# Designing a nanobody against bacterial ribosomal protein uL18

A surface made largely of small residues offers little to grip. At this site on the bacterial large ribosomal subunit protein uL18, a helix ends in a loop beside a strand, and a binder must accommodate polar backbone groups, threonine hydroxyls and scattered nonpolar side chains. All structures and binding effects described here are computed predictions, not measurements.

Target sequence: MSSKTLSSRKRVHRRIRKKISGTATRPRLSVYRSNKSIYAQLINDETATTLVAACLKEVEVSGSKIDQARAVGRALATKAMEAGITTVVFDRSGYIYHGRVKALAEGARGERKEDGTNELLQF

Starting nanobody (VHH) sequence: QLQLVESGGGLVQAGGSLRLSCTASGSSFNMGWFRQGPGKEREFVAVINLDTDLTYYVDSVKGRFTISRDNAKNTLYLQMNSLKSEDTAVYYCAAIEIPGGAIERYWGKGTRVTVSS

Residues are numbered sequentially along each chain, without an antibody numbering scheme. At the start, binder N30 and N49 hydrogen-bond to the backbone of target A83 and G84, respectively. Binder F44, V47, L54, Y56, I96, I98 and I103 lie against the surrounding surface. Each mutant is built from and compared with the reference, the best design so far.

1. P99S replaces a binder proline that has no lasting contact with the target. Under P99S, predicted affinity goes up, and this mutant becomes the reference. The serine only grazes target A24 and T47, while binder I98 loses its contact with target L51. These contacts do not explain the gain, though removing proline's ring may let the loop settle more comfortably.

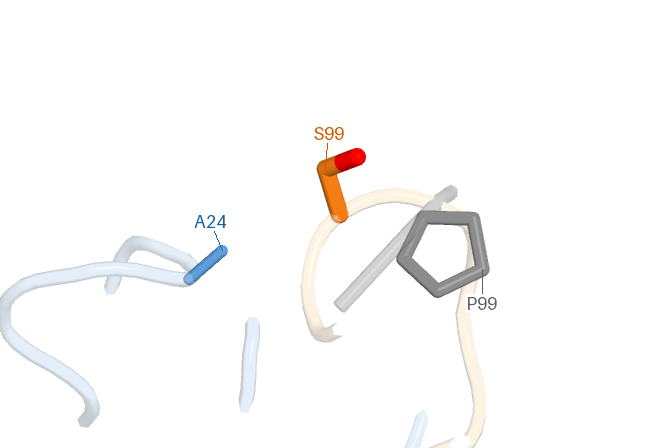
P99S near target A24, with the old side chain gray, the new one orange and target residues blue, as in all close-ups. In every panel, a dashed line is a polar contact in that particular model; a bond that most other predictions lack is treated as absent in the text.

2. T52N/L54I changes binder T52, which has no stable target partner, and L54, which rests against target T86. Bearing both swaps, the binder is predicted to bind more strongly, and both are carried forward. Binder N52 hydrogen-bonds to target T86, while I54 preserves the leucine's contact. The added bond is a plausible cause, but the two swaps cannot be credited separately.

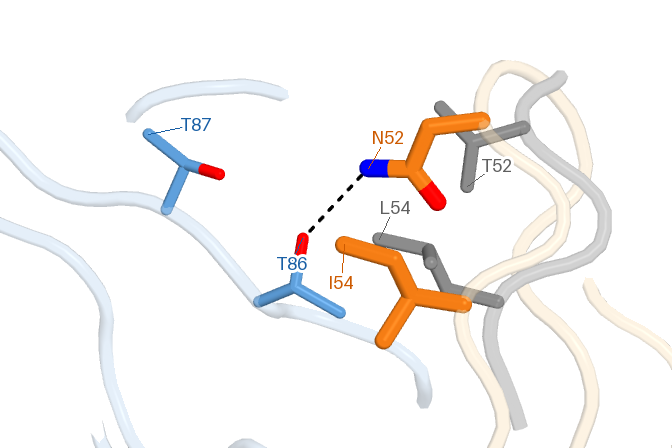
T52N/L54I beside target T86 and T87.

3. D51E/I54L/R105Y alters binder D51, which grazes target T25; I54, which meets target T86; and R105, which brushes target E82 and A83. This mutant's affinity is estimated to be close to that of the reference, which stays. The longer E51 reaches target T25 more fully, while L54 and Y105 reproduce the old contacts. The extra packing seems to offer little, unless the swaps offset one another.

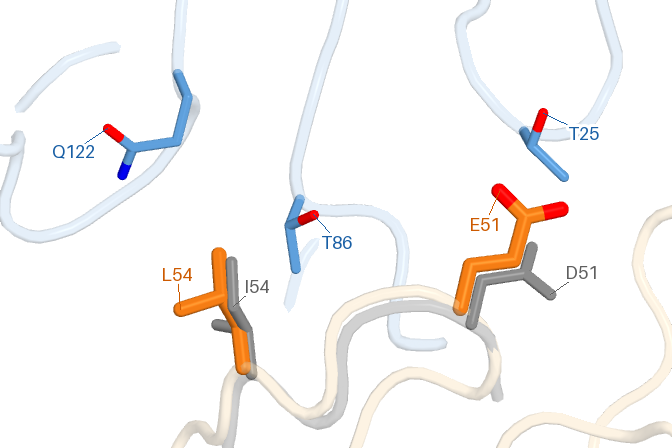
D51E/I54L with target T25, T86 and Q122.

4. F29N/E97L/R105Y replaces binder F29 and E97, neither in regular contact with the target, and R105, at the fringe of target E82 and A83. Under these swaps, computed affinity rises, and all three enter the reference. Binder N29 just reaches target T25, L97 finds no steady partner, and Y105 remains peripheral. Direct contacts leave the gain unexplained; an effect on loop shape is possible.

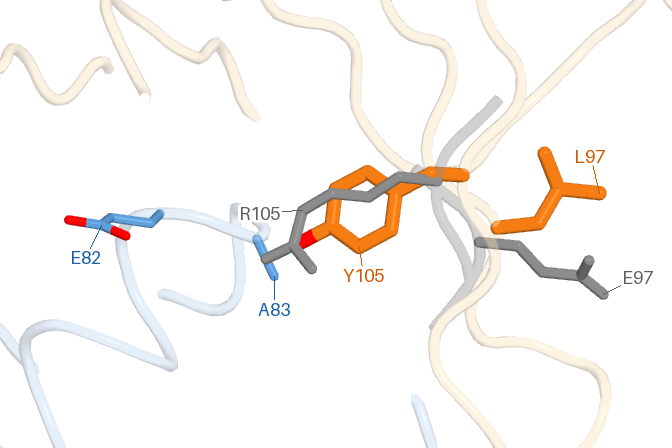
E97L/R105Y with target E82 and A83.

5. D51E lengthens a binder aspartate that has no persistent target contact in the present reference. With this swap, the binder is expected to bind with essentially unchanged strength, so D51 stays. The glutamate skims target T25, probably too lightly for an extra methylene with the same charge to matter.

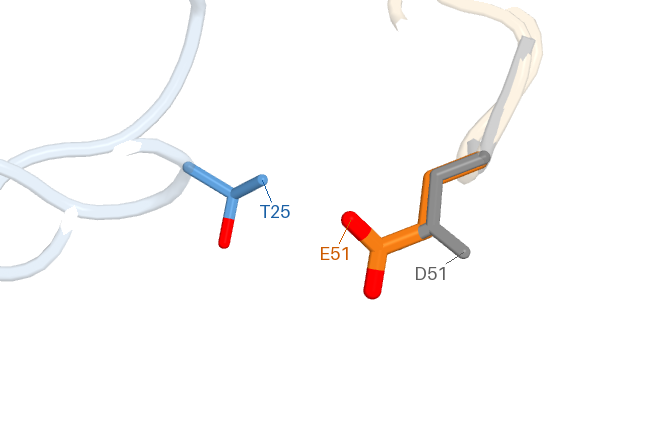
D51E near target T25.

6. I54V shortens the binder side chain lying against target T86. The mutant's estimated affinity is similar to that of the reference, which keeps I54. Valine still meets target T86, suggesting that this contact does not need isoleucine's additional carbon.

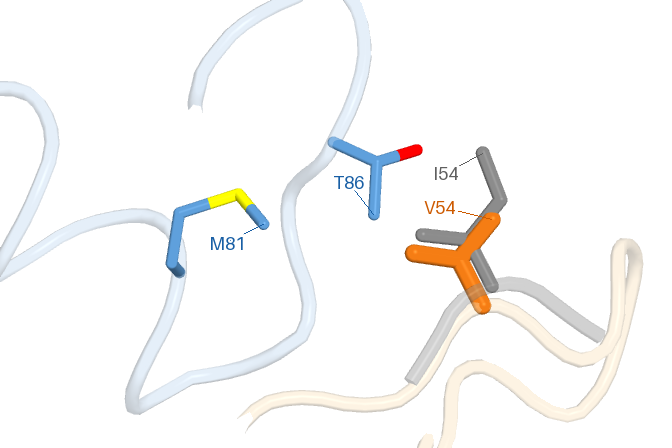
I54V with target M81 and T86.

7. N49R/N52S/I103L changes binder N49, hydrogen-bonded to the backbone of target G84; N52, bonded to target T86; and I103, nestled against target L51 and A83. Under these swaps, predicted affinity goes down, and none is kept. Binder R49 retains the backbone bond, presses against target G84 and bonds to target T86, while L103 adds target I85 to the old contacts. However, binder S52 and I54 both lose hold of target T86. Those losses, or the cost of ordering a flexible arginine, may outweigh the additions.

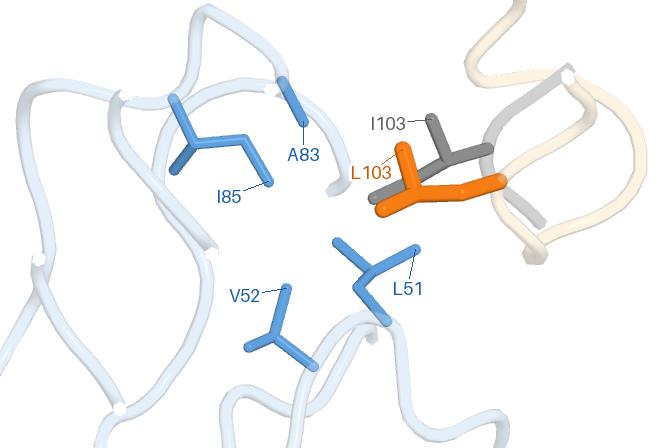
I103L among target L51, V52, A83 and I85.

8. I96H/S99M replaces binder I96, which leans on target A83, and S99, which brushes target A24. Bearing this pair, the binder is predicted to bind less strongly, and the reference stands. Binder H96 still meets target A83, M99 has no stable partner, and N49 gains packing and a hydrogen bond with target T86. A polar imidazole may suit alanine's methyl group less well than isoleucine does, although the methionine could also be responsible.

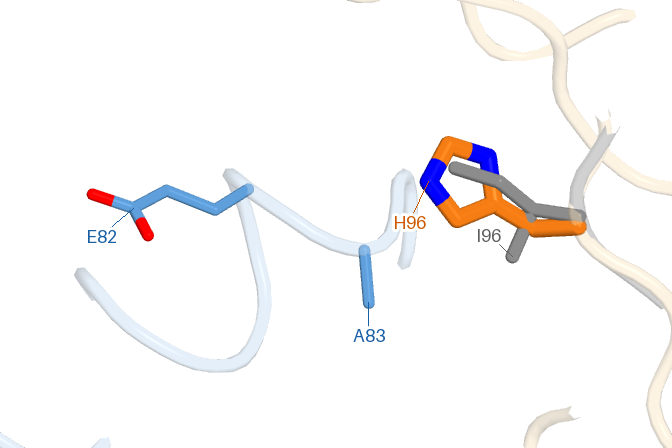
I96H beside target E82 and A83.

9. Y56R/I98L changes binder Y56, which spans target M81, E82 and L120, and I98, which touches target A24. The mutant's affinity is estimated to be lower than the reference's, so it is set aside. Of the tyrosine's partners, R56 retains only target M81. Binder L98 reaches target A24, T25 and I85, and binder N49 gains contact with target T86. Losing a broad aromatic face against methionine and leucine is a likely cost, though this pair alone cannot establish that.

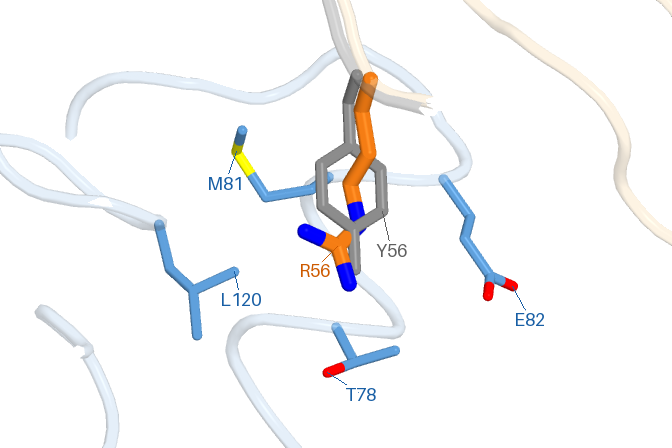
Y56R with target T78, M81, E82 and L120.

10. I103V trims the binder residue that bridges target L51 and A83. Under I103V, modelled affinity falls, and the reference keeps isoleucine. Valine holds on to target L51 but no longer reaches A83. The missing carbon probably matters because it lets one side chain cover nonpolar groups on both the strand and the helix.

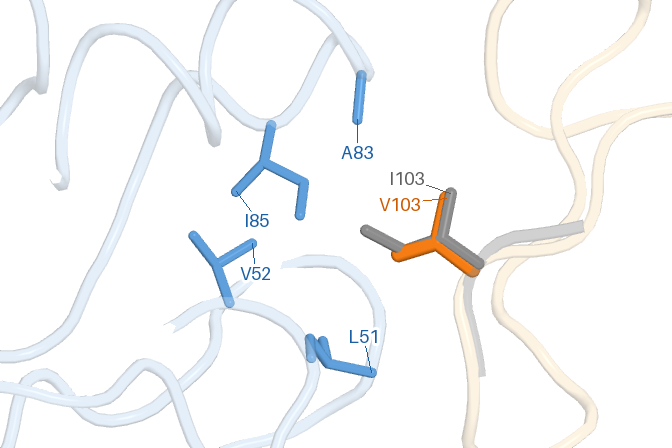
I103V among target L51, V52, A83 and I85.

11. N49L puts a similarly sized hydrocarbon in place of the binder amide bonded to the backbone of target G84. With leucine here, the binder is predicted to bind far less strongly, and the swap is dropped. L49 touches target G84, but its side chain cannot hydrogen-bond. Binder N30 also loses its bonds to the backbone of target A83 and G84, along with its packing against G84. The two asparagines appear to work as a unit, so changing one can leave target backbone groups covered without polar partners.

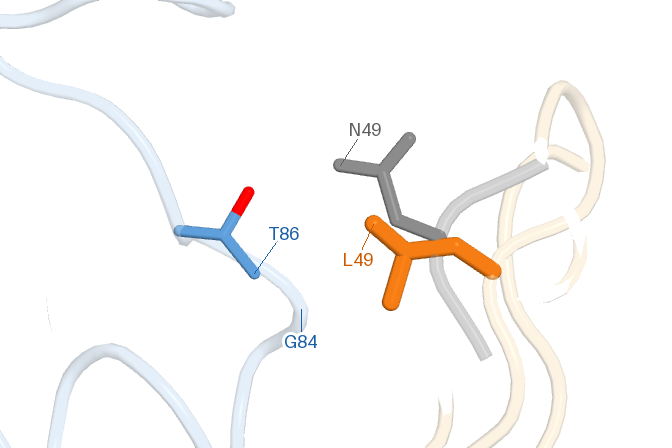
N49L beside target G84 and T86.

12. V47I/I98V/A102I alters binder V47, set against target E82 and G84; I98, against target A24; and A102, which grazes target L51. Estimated affinity is far below that of the reference, which is retained. Binder I47 keeps only target G84, V98 meets target A24, L51 and I85, and I102 remains marginal. Binder N30 loses its bond to the backbone of target G84. Extra bulk at position 47 may disturb that bond, but no swap is isolated here.

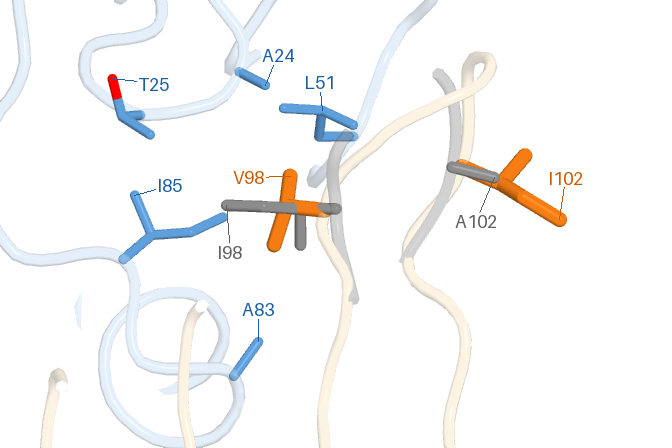
I98V/A102I with target A24, T25, L51, A83 and I85.

13. I98L by itself shifts the branch point of the binder side chain touching target A24. Under I98L, predicted affinity holds steady, and I98 stays. Leucine adds target T25 and I85, and binder N49 gains contact with target T86, so more contacts need not mean a better design. This result also points to Y56R as the likely liability in mutant 9.

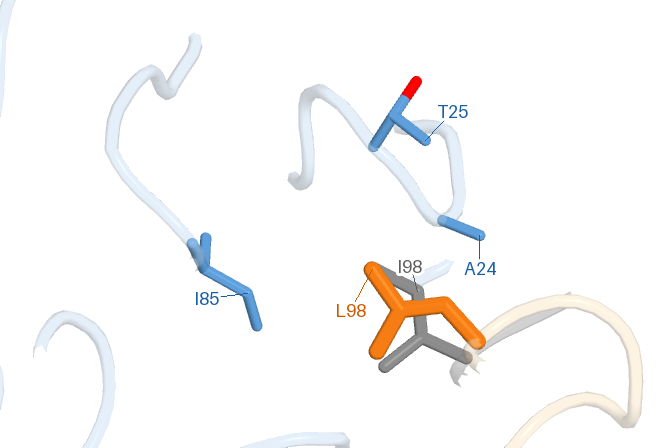
I98L with target A24, T25 and I85.

14. N30V/N49D replaces binder N30, bonded to the backbone of target A83 and G84, and binder N49, bonded to that of G84. Bearing these swaps, the binder is expected to bind far more weakly, and neither is kept. Its placement on the target is too uncertain to assign new contacts. Valine has no polar side-chain group, and charged aspartate cannot donate a hydrogen bond, so the pair plausibly deprives backbone carbonyls of their donors.

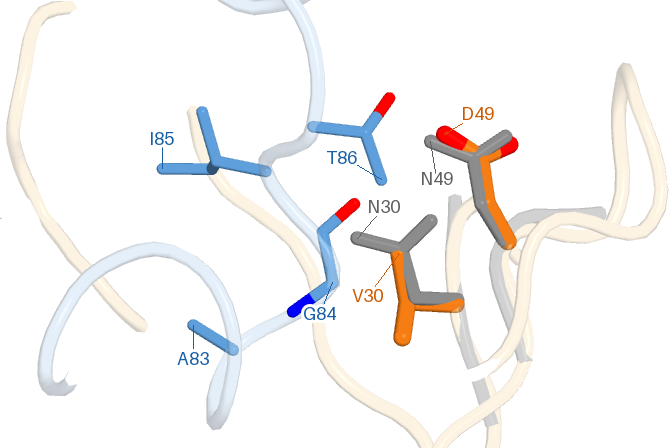
N30V/N49D laid onto the earlier design's pose, with target A83, G84, I85 and T86.

15. V47R/G101N changes binder V47, which abuts target E82 and G84, and G101, whose backbone hydrogen-bonds to target T49. This mutant's affinity is estimated to be far lower than the reference's, and it is discarded. No reliable bound arrangement emerges, so explanations are tentative. Arginine may be too large for the valine's space, or asparagine may disfavor a backbone shape that glycine adopts easily.

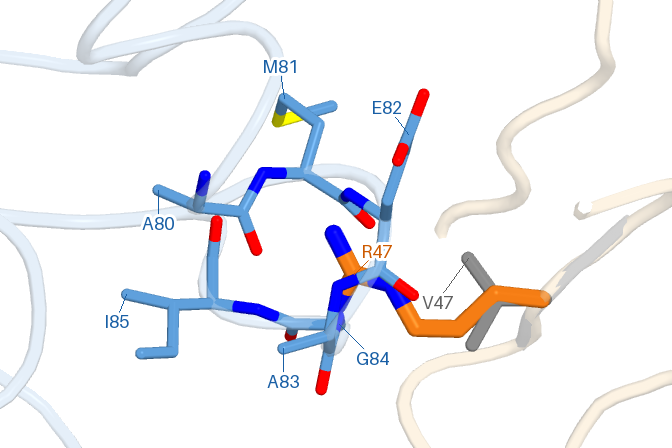
V47R laid onto the earlier design's pose, with target A80 through I85.

16. A102S adds a hydroxyl to a binder alanine in glancing contact with target L51. Under A102S, computed affinity stays about level, and the reference is unchanged. Serine touches target L51 just as lightly, suggesting that either small side chain can sit at this edge.

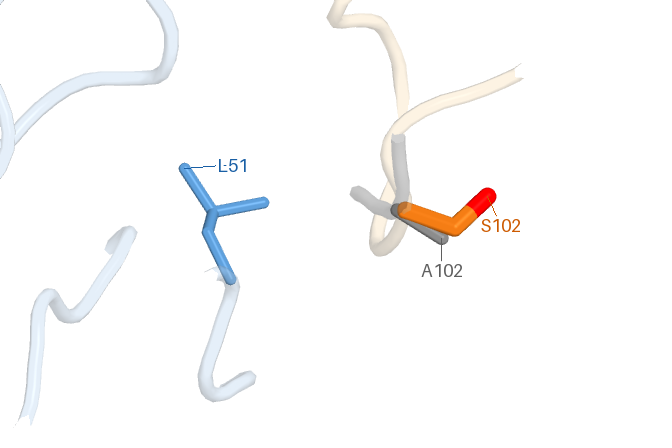
A102S near target L51.

17. I54R introduces a long, charged side chain where the binder rests on target T86. With this swap, the binder is predicted to bind about as strongly as before, so I54 remains. Arginine keeps that contact and adds target Q122, but brings its positive charge near target K113. Packing and repulsion may cancel, or the position may simply be permissive, as the valine result suggests.

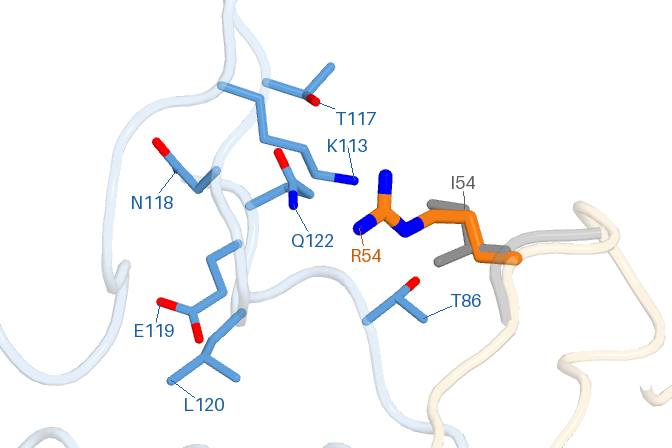
I54R with target residues including T86, K113 and Q122.

18. V47F places an aromatic ring where binder V47 meets target E82 and G84. The mutant's estimated affinity is far below the reference's, and valine stays. F47 contacts target M81, G84 and T86, and binder I54 gains target Q122, but binder N30 loses its bond to the backbone of target A83. The ring probably forces the surfaces out of register. Crowding would also fit the isoleucine and arginine mutants at this position, although those carry other swaps.

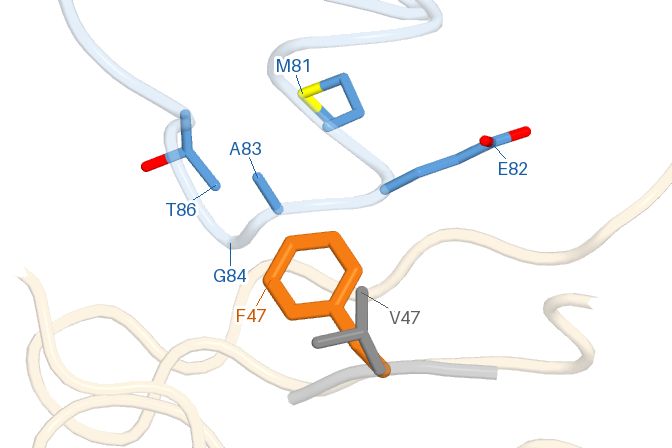
V47F among target M81, E82, A83, G84 and T86.

The best design overall is mutant 4, which carries F29N/T52N/L54I/E97L/P99S/R105Y relative to the start. It is predicted to bind far better than the starting nanobody, and its interface is modelled with confidence.

Final sequence: QLQLVESGGGLVQAGGSLRLSCTASGSSNNMGWFRQGPGKEREFVAVINLDNDITYYVDSVKGRFTISRDNAKNTLYLQMNSLKSEDTAVYYCAAILISGGAIEYYWGKGTRVTVSS

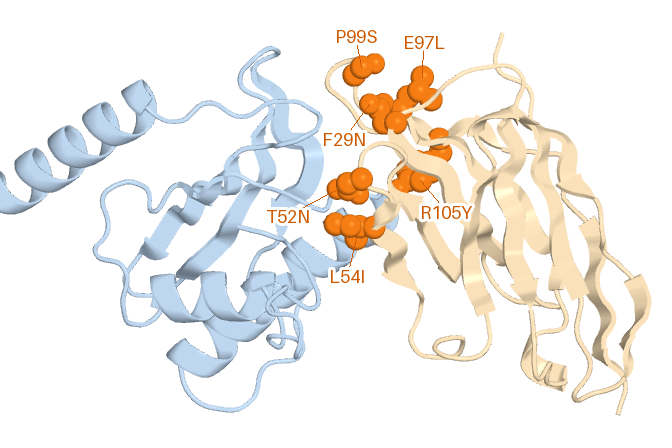
The whole final complex, with the target pale blue, the binder pale orange and side chains that differ from the start as orange spheres.

The predictions favor a binder that satisfies the target's backbone where the helix ends. Asparagines at binder positions 30 and 49 supply the hydrogen bonds around target A83 and G84, with a compact valine at 47 alongside. Binder N52 adds a bond to target T86, and the backbone of binder G101 bonds to target T49, though neither position is tested alone.

Around this polar center, the favored binder has well-fitted nonpolar surfaces: I103 bridging target L51 and A83, aromatic Y56 across target M81, E82 and L120, and I96 against target A83. Binder F44 meets target E82 but is never varied. Serine is preferred to proline at binder position 99, while 54 tolerates valine or arginine, 98 leucine, 51 glutamate and 102 serine.

The predictions argue against removing the amides at binder positions 30 and 49, enlarging 47, shortening 103 or, probably, trading the ring at 56 for a charged chain. In these mutants, extra contacts elsewhere do not make up for lost hydrogen bonds to the target's backbone.